# Single changes to a nanobody against an actinomycete phosphatase

A helical leucine, flanked by small residues and a short strand, marks the site studied here on a dual specificity protein phosphatase family protein from Actinomycetota. The binder is a nanobody (VHH), numbered sequentially rather than by an antibody scheme. All structures and binding effects are computed, not measured.

Target sequence: MRLWTVRVGAGAVSVVSRPLGDELLVSELTEIREAGVDVLVSLLERTELPLAGLVDEELAAPFVGLAFHHLPTADQTPPDCAEPTLTLVSELAGRVLAGAHVAAHCHAGHGRSPALAAAVLVMTGLSAQEAMEALSHARGRTGPHRRAQREWVRWIAEAHQQRSSPS

Starting nanobody: EVQLQASGGGLVQPGGSLRLSCAASGITSSIILMSWYRQAPGKQREVVATITRGGLTGYQDSVEGRFTISRDMAKNTVYLQMNSLKPEDTAVYFCNAYARGSIPKPYWGQGTQVTVSS

A model of the two together, with the target as the first chain:
């Protein structure tokens, strides 16, 4: 298990390596929990779950004390721009502000999960640029690796400002 | 570069209310969020509530619904309204600011004592 962490305020946001599945699933989720993670987000598409051995991930995570969210996202694409997705990212940021550790995984950890992690950091007060740079520094590689994913992080930053702009 | 001045602590009976204030001065434009922490005797310091520059808030579970964090942007001041106080809220309360820069830097204010006892 690998965990790449950016700390902000009282909490933290990480990208985590995809847990091993099938008979190793519960032990891998336990290791993630023992590393201090409170909330785990999977960006795998439902069609990826059987091949990764993660069909049971959502059911198993609460038994080891992980809150779990599933945000299916096509490989090499950003999450969608719908209101439920924006609400989820805002909820995750609120957990981080209260001291929680939120971690995201996808398949390889180069695109989808860095994009989600960066979006959560944006909601805590970083700019899109700062969030992506902090994650790239923690991971030792540039990411999210697709331009559309990086533009989605910027869209999250703009959407957050519009929702929080007072009149 | 940022100085924080906390005030508003005191002695109150259970069920009472207090309002803590934290005024920030110096280069305050770099602050991205401000938090209240507390430390009870013999315990580690813990976050109580946080507010971002954009107005998003987060609360520790034990205080949610009872405490409200807010801010006055014109005065660079953050408030913690503490209602329905319980003996377990007794602690020294610290204001904290988290600033952007090449290395994010926390700034701490002086503690203010809150005592809830009958």

That leucine is the target's Leu97, which the binder's CDR2 initially covers. CDR1 reaches the target's Gly125, CDR3 meets Arg7 to Gly9 and Glu130, and the framework lies against Ala10 and Ala98. Each round makes one change to the best design so far.

## 1. Lys105→Val

The binder's Lys105, in CDR3, has no persistent contact with the target. The Lys105→Val variant shows much poorer predicted binding and is dropped. It cannot be placed reliably on the target. The contacts offer no explanation, although a β-branched residue might reshape the loop.

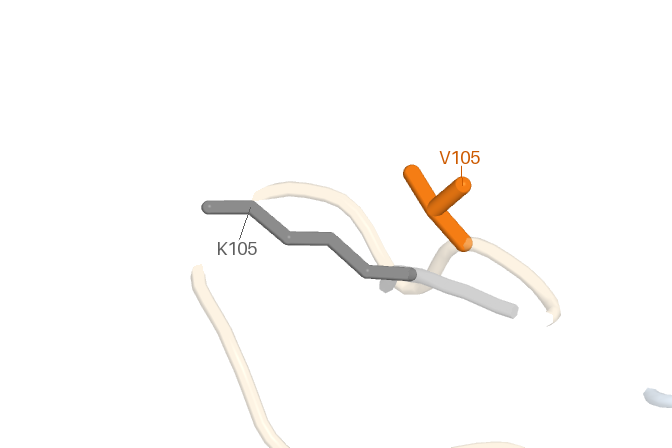
Lys105→Val, with the old side chain gray and the new one orange; target residues, blue in these close-ups, are too distant to appear here. Only one of the repeated predictions is pictured each time, with dashes for its possible hydrogen bonds; the text follows the consensus of the predictions, so the two can differ.

## 2. Tyr98→Val

Tyr98, in CDR3, lies against the target's Val8 and Gly9 and hydrogen-bonds to the Arg7 backbone. Tyr98→Val is predicted to leave the nanobody a far poorer binder, so tyrosine stays. No dependable pose emerges. Valine probably lacks the reach and flat surface needed to cover this strand edge.

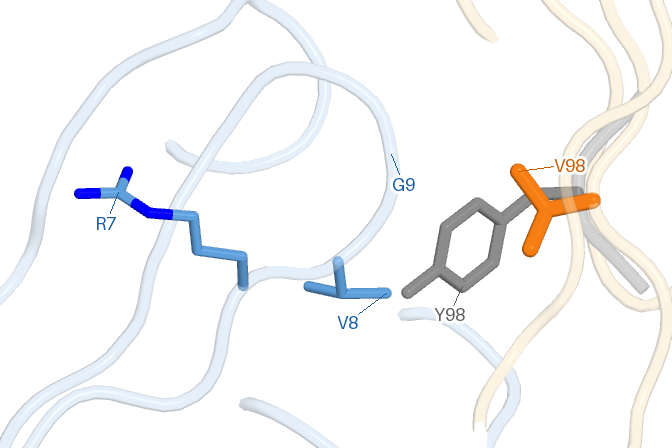
Tyr98→Val, overlaid on the earlier pose, with target Arg7, Val8 and Gly9.

## 3. Pro106→Gln

Pro106, also in CDR3, makes no lasting target contact. After Pro106→Gln, the binder is expected to bind more tightly, and the change is kept. Gln106 is likewise out of contact, but Leu33 in CDR1 now meets the target's Leu97. Removing proline's backbone constraint may let the loops settle differently.

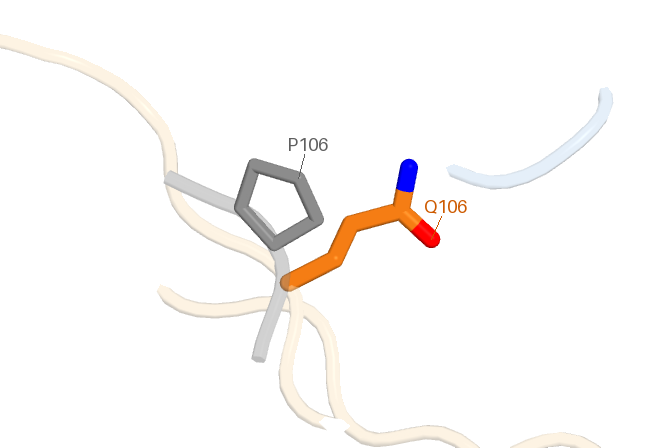
Pro106→Gln, with no target residue near enough to draw.

## 4. Gly55→Leu

Gly55, in CDR2, does not steadily engage the target. With Gly55→Leu in place, the binder appears in the model to outbind the best design so far, and leucine is carried forward. It forms no stable contact either, leaving the gain unexplained.

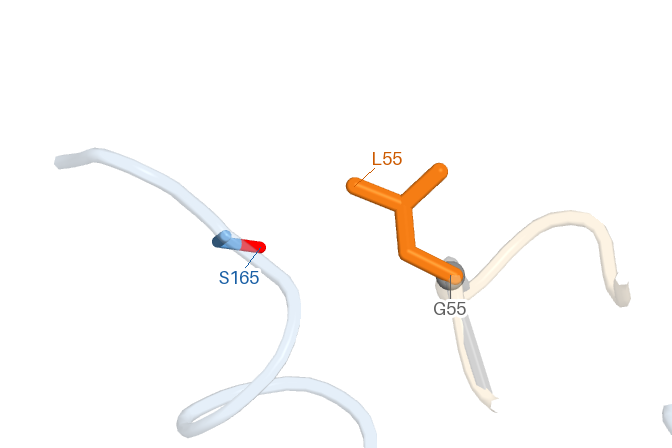
Gly55→Leu, with target Ser165.

## 5. Thr50→Ala

Thr50, in CDR2, rests on the target's Leu97 and hydrogen-bonds to its backbone. The Thr50→Ala variant's affinity is estimated to be lower, and threonine is retained. Alanine still touches Leu97, but the hydrogen bond disappears, as does the binder's Leu33 contact with that residue. The hydroxyl probably helps position this part of the interface.

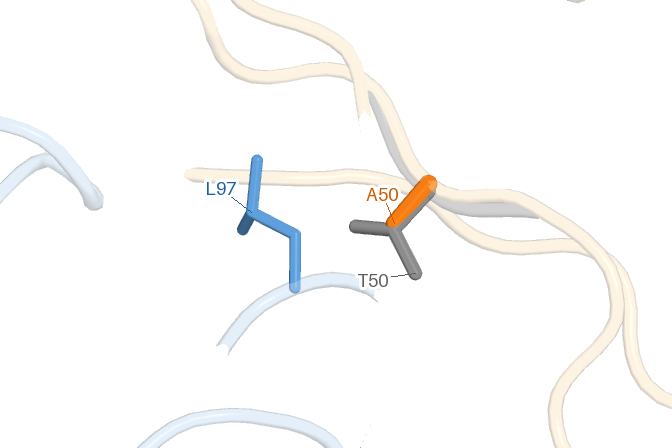
Thr50→Ala, with target Leu97.

## 6. Leu56→Arg

Leu56, in CDR2, sits among the target's Ala93, Leu97 and Met123. The Leu56→Arg variant shows much weaker computed binding and is discarded. Arginine keeps only the Leu97 contact. A long, charged side chain seems ill suited to this nonpolar patch.

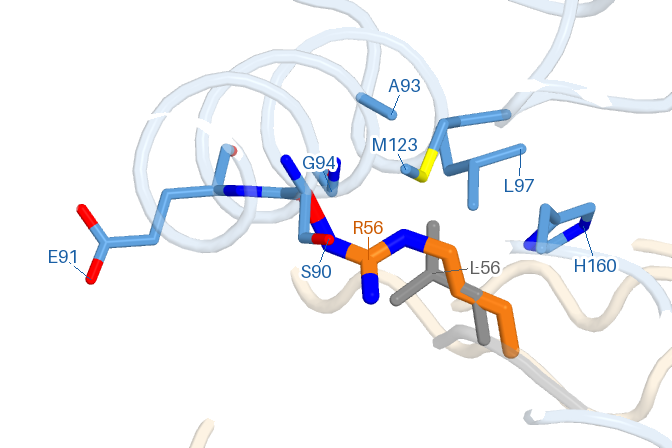
Leu56→Arg, with target residues including Ala93, Leu97 and Met123.

## 7. Gly58→Asn

Gly58, in CDR2, just grazes the target's Gly94, Leu97 and Ala98. Gly58→Asn is predicted to make a far poorer binder, so glycine remains. The variant has no well-defined placement. The target helix may pass too close to leave room for asparagine.

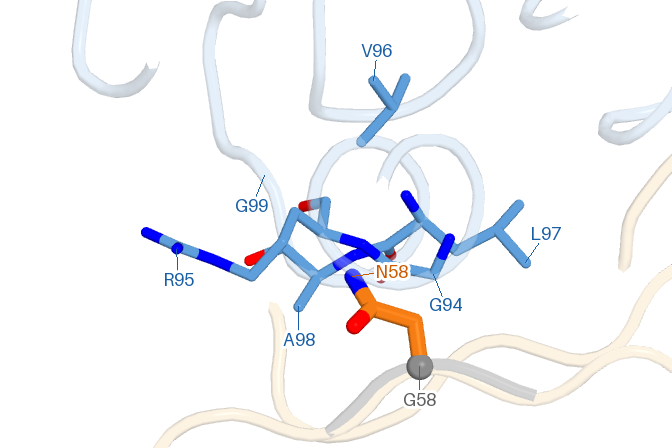
Gly58→Asn, overlaid on the earlier pose, with target Gly94 to Gly99.

## 8. Tyr59→Pro

The neighboring Tyr59 only brushes the target's Ala98. After Tyr59→Pro, modelled binding is much looser, and the change is rejected. The binding mode becomes uncertain. Proline lacks a backbone NH and may distort the strand that carries the binder's Leu56 and Gly58.

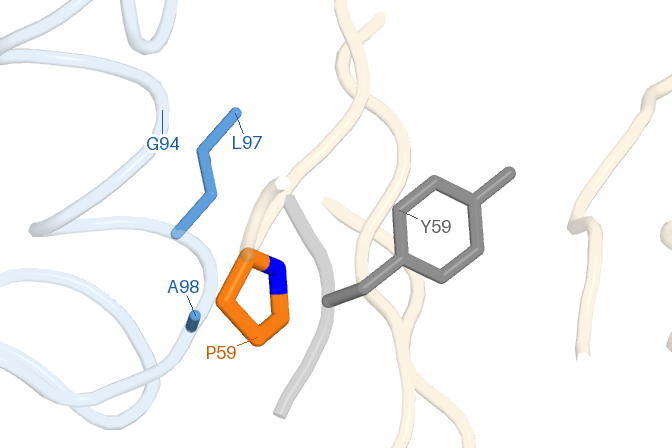
Tyr59→Pro, overlaid on the earlier pose, with target Gly94, Leu97 and Ala98.

## 9. Leu33→Asn

Leu33, in CDR1, leans on the target's Leu97. With Leu33→Asn in place, the binder is predicted to underperform the best design so far, and leucine stays. Asparagine trades that contact for a hydrogen bond to the target's Thr124 backbone. The binder's Arg100 leaves Leu126, gaining a hydrogen bond to the Gly125 backbone and a salt bridge with Glu130. These polar gains apparently cannot replace the lost nonpolar contact.

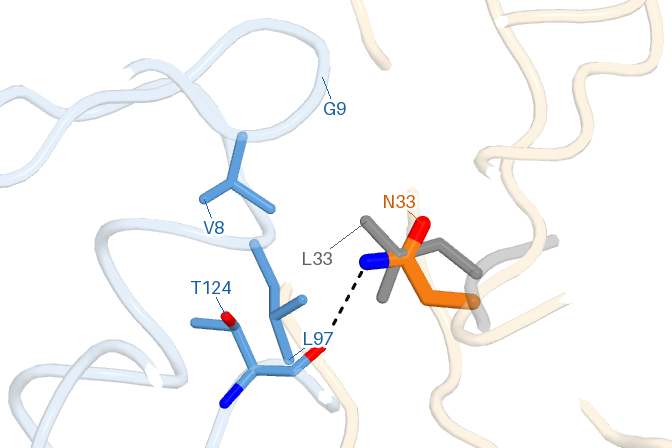
Leu33→Asn, with target Val8, Gly9, Leu97 and Thr124.

## 10. Thr50→Val

Thr50 still provides its hydrogen bond and close contact with the target's Leu97. The Thr50→Val variant's affinity is estimated to be far lower, and it is set aside. No trustworthy pose is found. Valine has threonine's shape without its hydroxyl, so, like alanine, it points to a need for the hydrogen bond. It may fare worse than alanine because it pushes a methyl group toward the polar backbone.

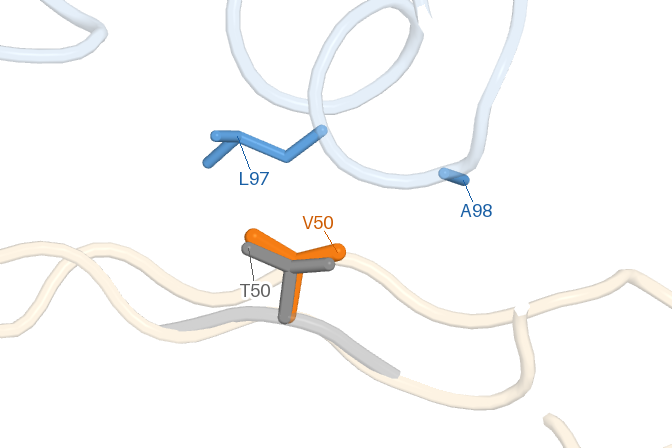
Thr50→Val, overlaid on the earlier pose, with target Leu97 and Ala98.

## 11. Leu33→Phe

Leu33 touches the target only at Leu97. The Leu33→Phe variant shows better predicted binding and becomes the best design so far. The ring spans the target's Val8, Gly9, Leu97 and Thr124, plausibly filling space that leucine leaves open. The binder's Arg100 switches partners just as it does with Asn33, so the ring is the likelier source of the gain.

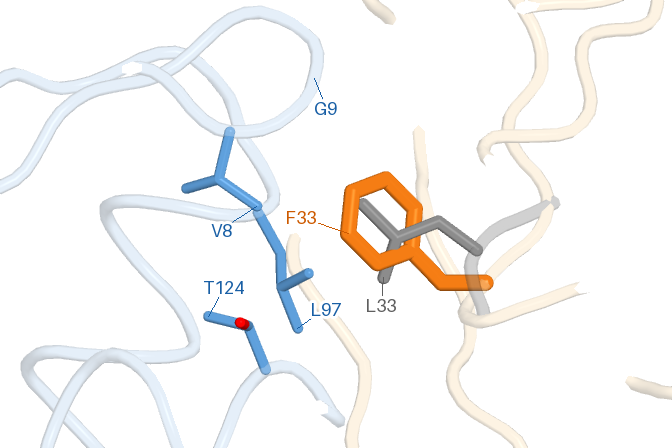
Leu33→Phe, with target Val8, Gly9, Leu97 and Thr124.

## 12. Leu55→Gly

Leu55, introduced in round 4, still has no steady partner on the target. Leu55→Gly is predicted to leave binding about the same, and leucine is kept. Glycine makes no lasting contact either. The earlier benefit of leucine therefore seems either dependent on context or not robust.

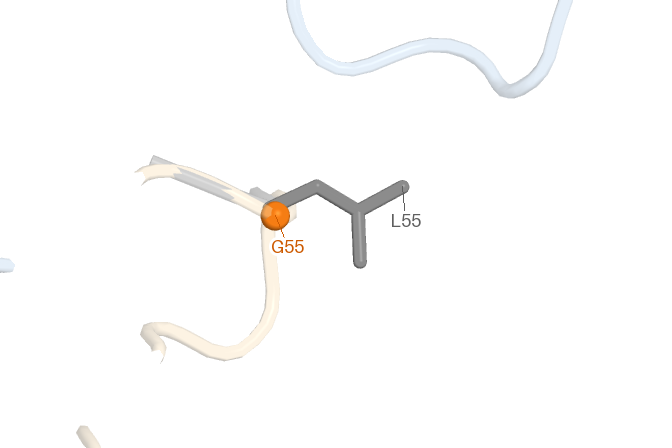
Leu55→Gly, with no target residue within drawing range.

## 13. Phe33→Met

Phe33 bridges the target's Val8, Gly9, Leu97 and Thr124. After Phe33→Met, the binder is expected to bind more loosely, so phenylalanine stays. Methionine holds Leu97 and Thr124 but misses Val8 and Gly9. The binder's Tyr98 regains its hydrogen bond to the Arg7 backbone, while Arg100 loses its bond to Gly125. A slender chain apparently fills this space less well than a ring.

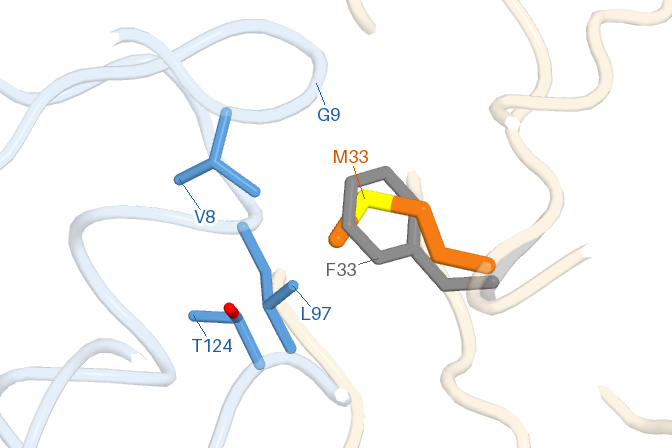
Phe33→Met, with target Val8, Gly9, Leu97 and Thr124.

## 14. Gly54→Leu

Gly54, in CDR2, hydrogen-bonds through its backbone to the target's Ser164. With Gly54→Leu in place, the binder is computed to outbind the best design so far, and the change is adopted. Leucine preserves the bond and lies against His160, Gln161 and Ser164. It probably helps by burying more of the target's C-terminal helix.

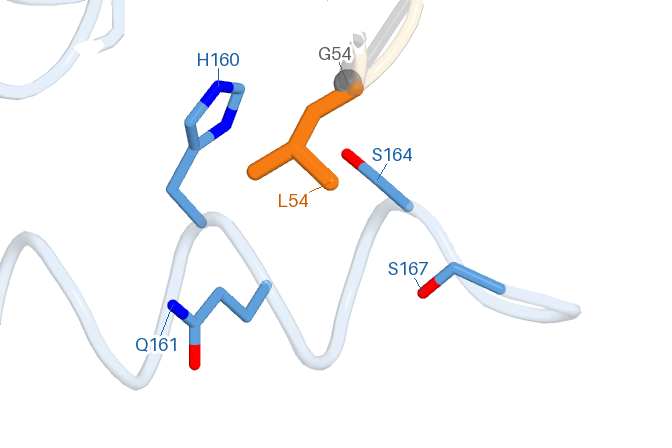
Gly54→Leu, with target His160, Gln161, Ser164 and Ser167.

## 15. Leu56→Arg

Leu56 contacts the target's Ala93, Leu97 and Met123, now in a binder carrying Phe33 and Leu54. The Leu56→Arg variant's affinity is estimated to be far lower, and leucine is retained. This time arginine touches Ser90, Leu97, Met123 and His160, and hydrogen-bonds to Ser90, His160 and the Met123 backbone. However, the Ala93 contact goes, and the binder's Thr52 loses the target's Thr124. As in round 6, fitting a bulky, charged group into this patch probably costs more than it returns.

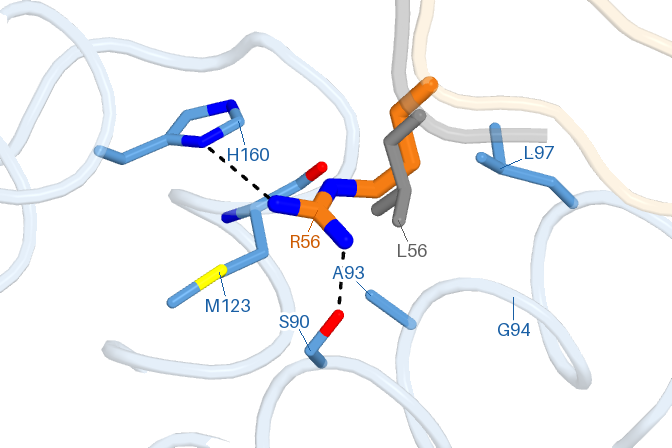
Leu56→Arg, with target residues including Ser90, Leu97, Met123 and His160.

## 16. Ile32→Tyr

Ile32, in CDR1, rests against the target's Gly125. The Ile32→Tyr variant shows poorer predicted binding and is not kept. Tyrosine extends over Gly125, Leu126 and Glu130 and hydrogen-bonds to Glu130, but the binder's Arg100 loses its bond to the Gly125 backbone. The ring may compete with Arg100 for this loop.

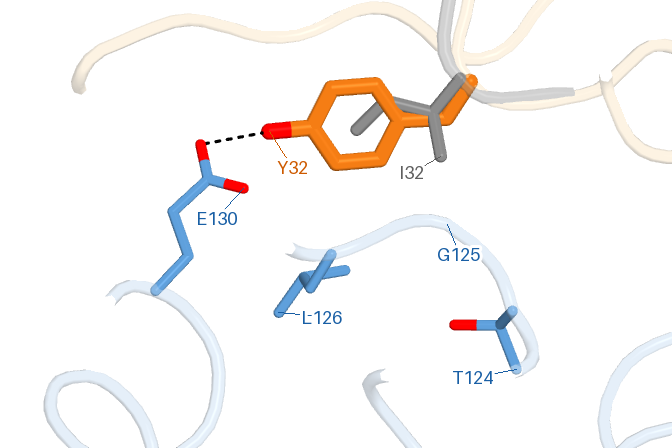
Ile32→Tyr, with target Thr124, Gly125, Leu126 and Glu130.

## The final design and what the target favors

The best design overall comes from round 14 and carries Leu33→Phe/Gly54→Leu/Gly55→Leu/Pro106→Gln. It is predicted to bind far better than the starting nanobody, with a confidently modelled interface.

Final nanobody: EVQLQASGGGLVQPGGSLRLSCAASGITSSIIFMSWYRQAPGKQREVVATITRLLLTGYQDSVEGRFTISRDMAKNTVYLQMNSLKPEDTAVYFCNAYARGSIPKQYWGQGTQVTVSS

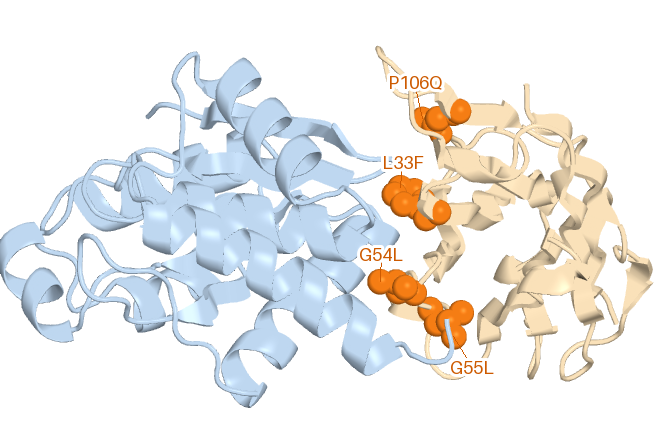
The final complex, with the target pale blue, the binder pale orange and the changed side chains as orange spheres.

The predictions favor close, largely nonpolar cover around the target's Leu97. On the binder, this means an aromatic ring at 33, leucine at 56, threonine at 50 to bond with the target backbone, and glycine at 58 where room appears scarce. The untested Thr52, Tyr37 and Val47 complete this face. At its edges, the favored residues are leucine at 54 against the C-terminal helix, tyrosine at 98 over Val8 and Gly9, and isoleucine at 32, which leaves Arg100 bonded to Gly125 and Glu130.

Away from the contacts, the predictions prefer lysine to valine at 105 and glutamine to proline at 106, while position 55 matters little in the later design. They disfavor arginine at 56, proline at 59, tyrosine at 32, loss of the hydroxyl at 50 and smaller side chains at 33 or 98. Added hydrogen bonds do not appear to compensate for disturbed contacts at this site.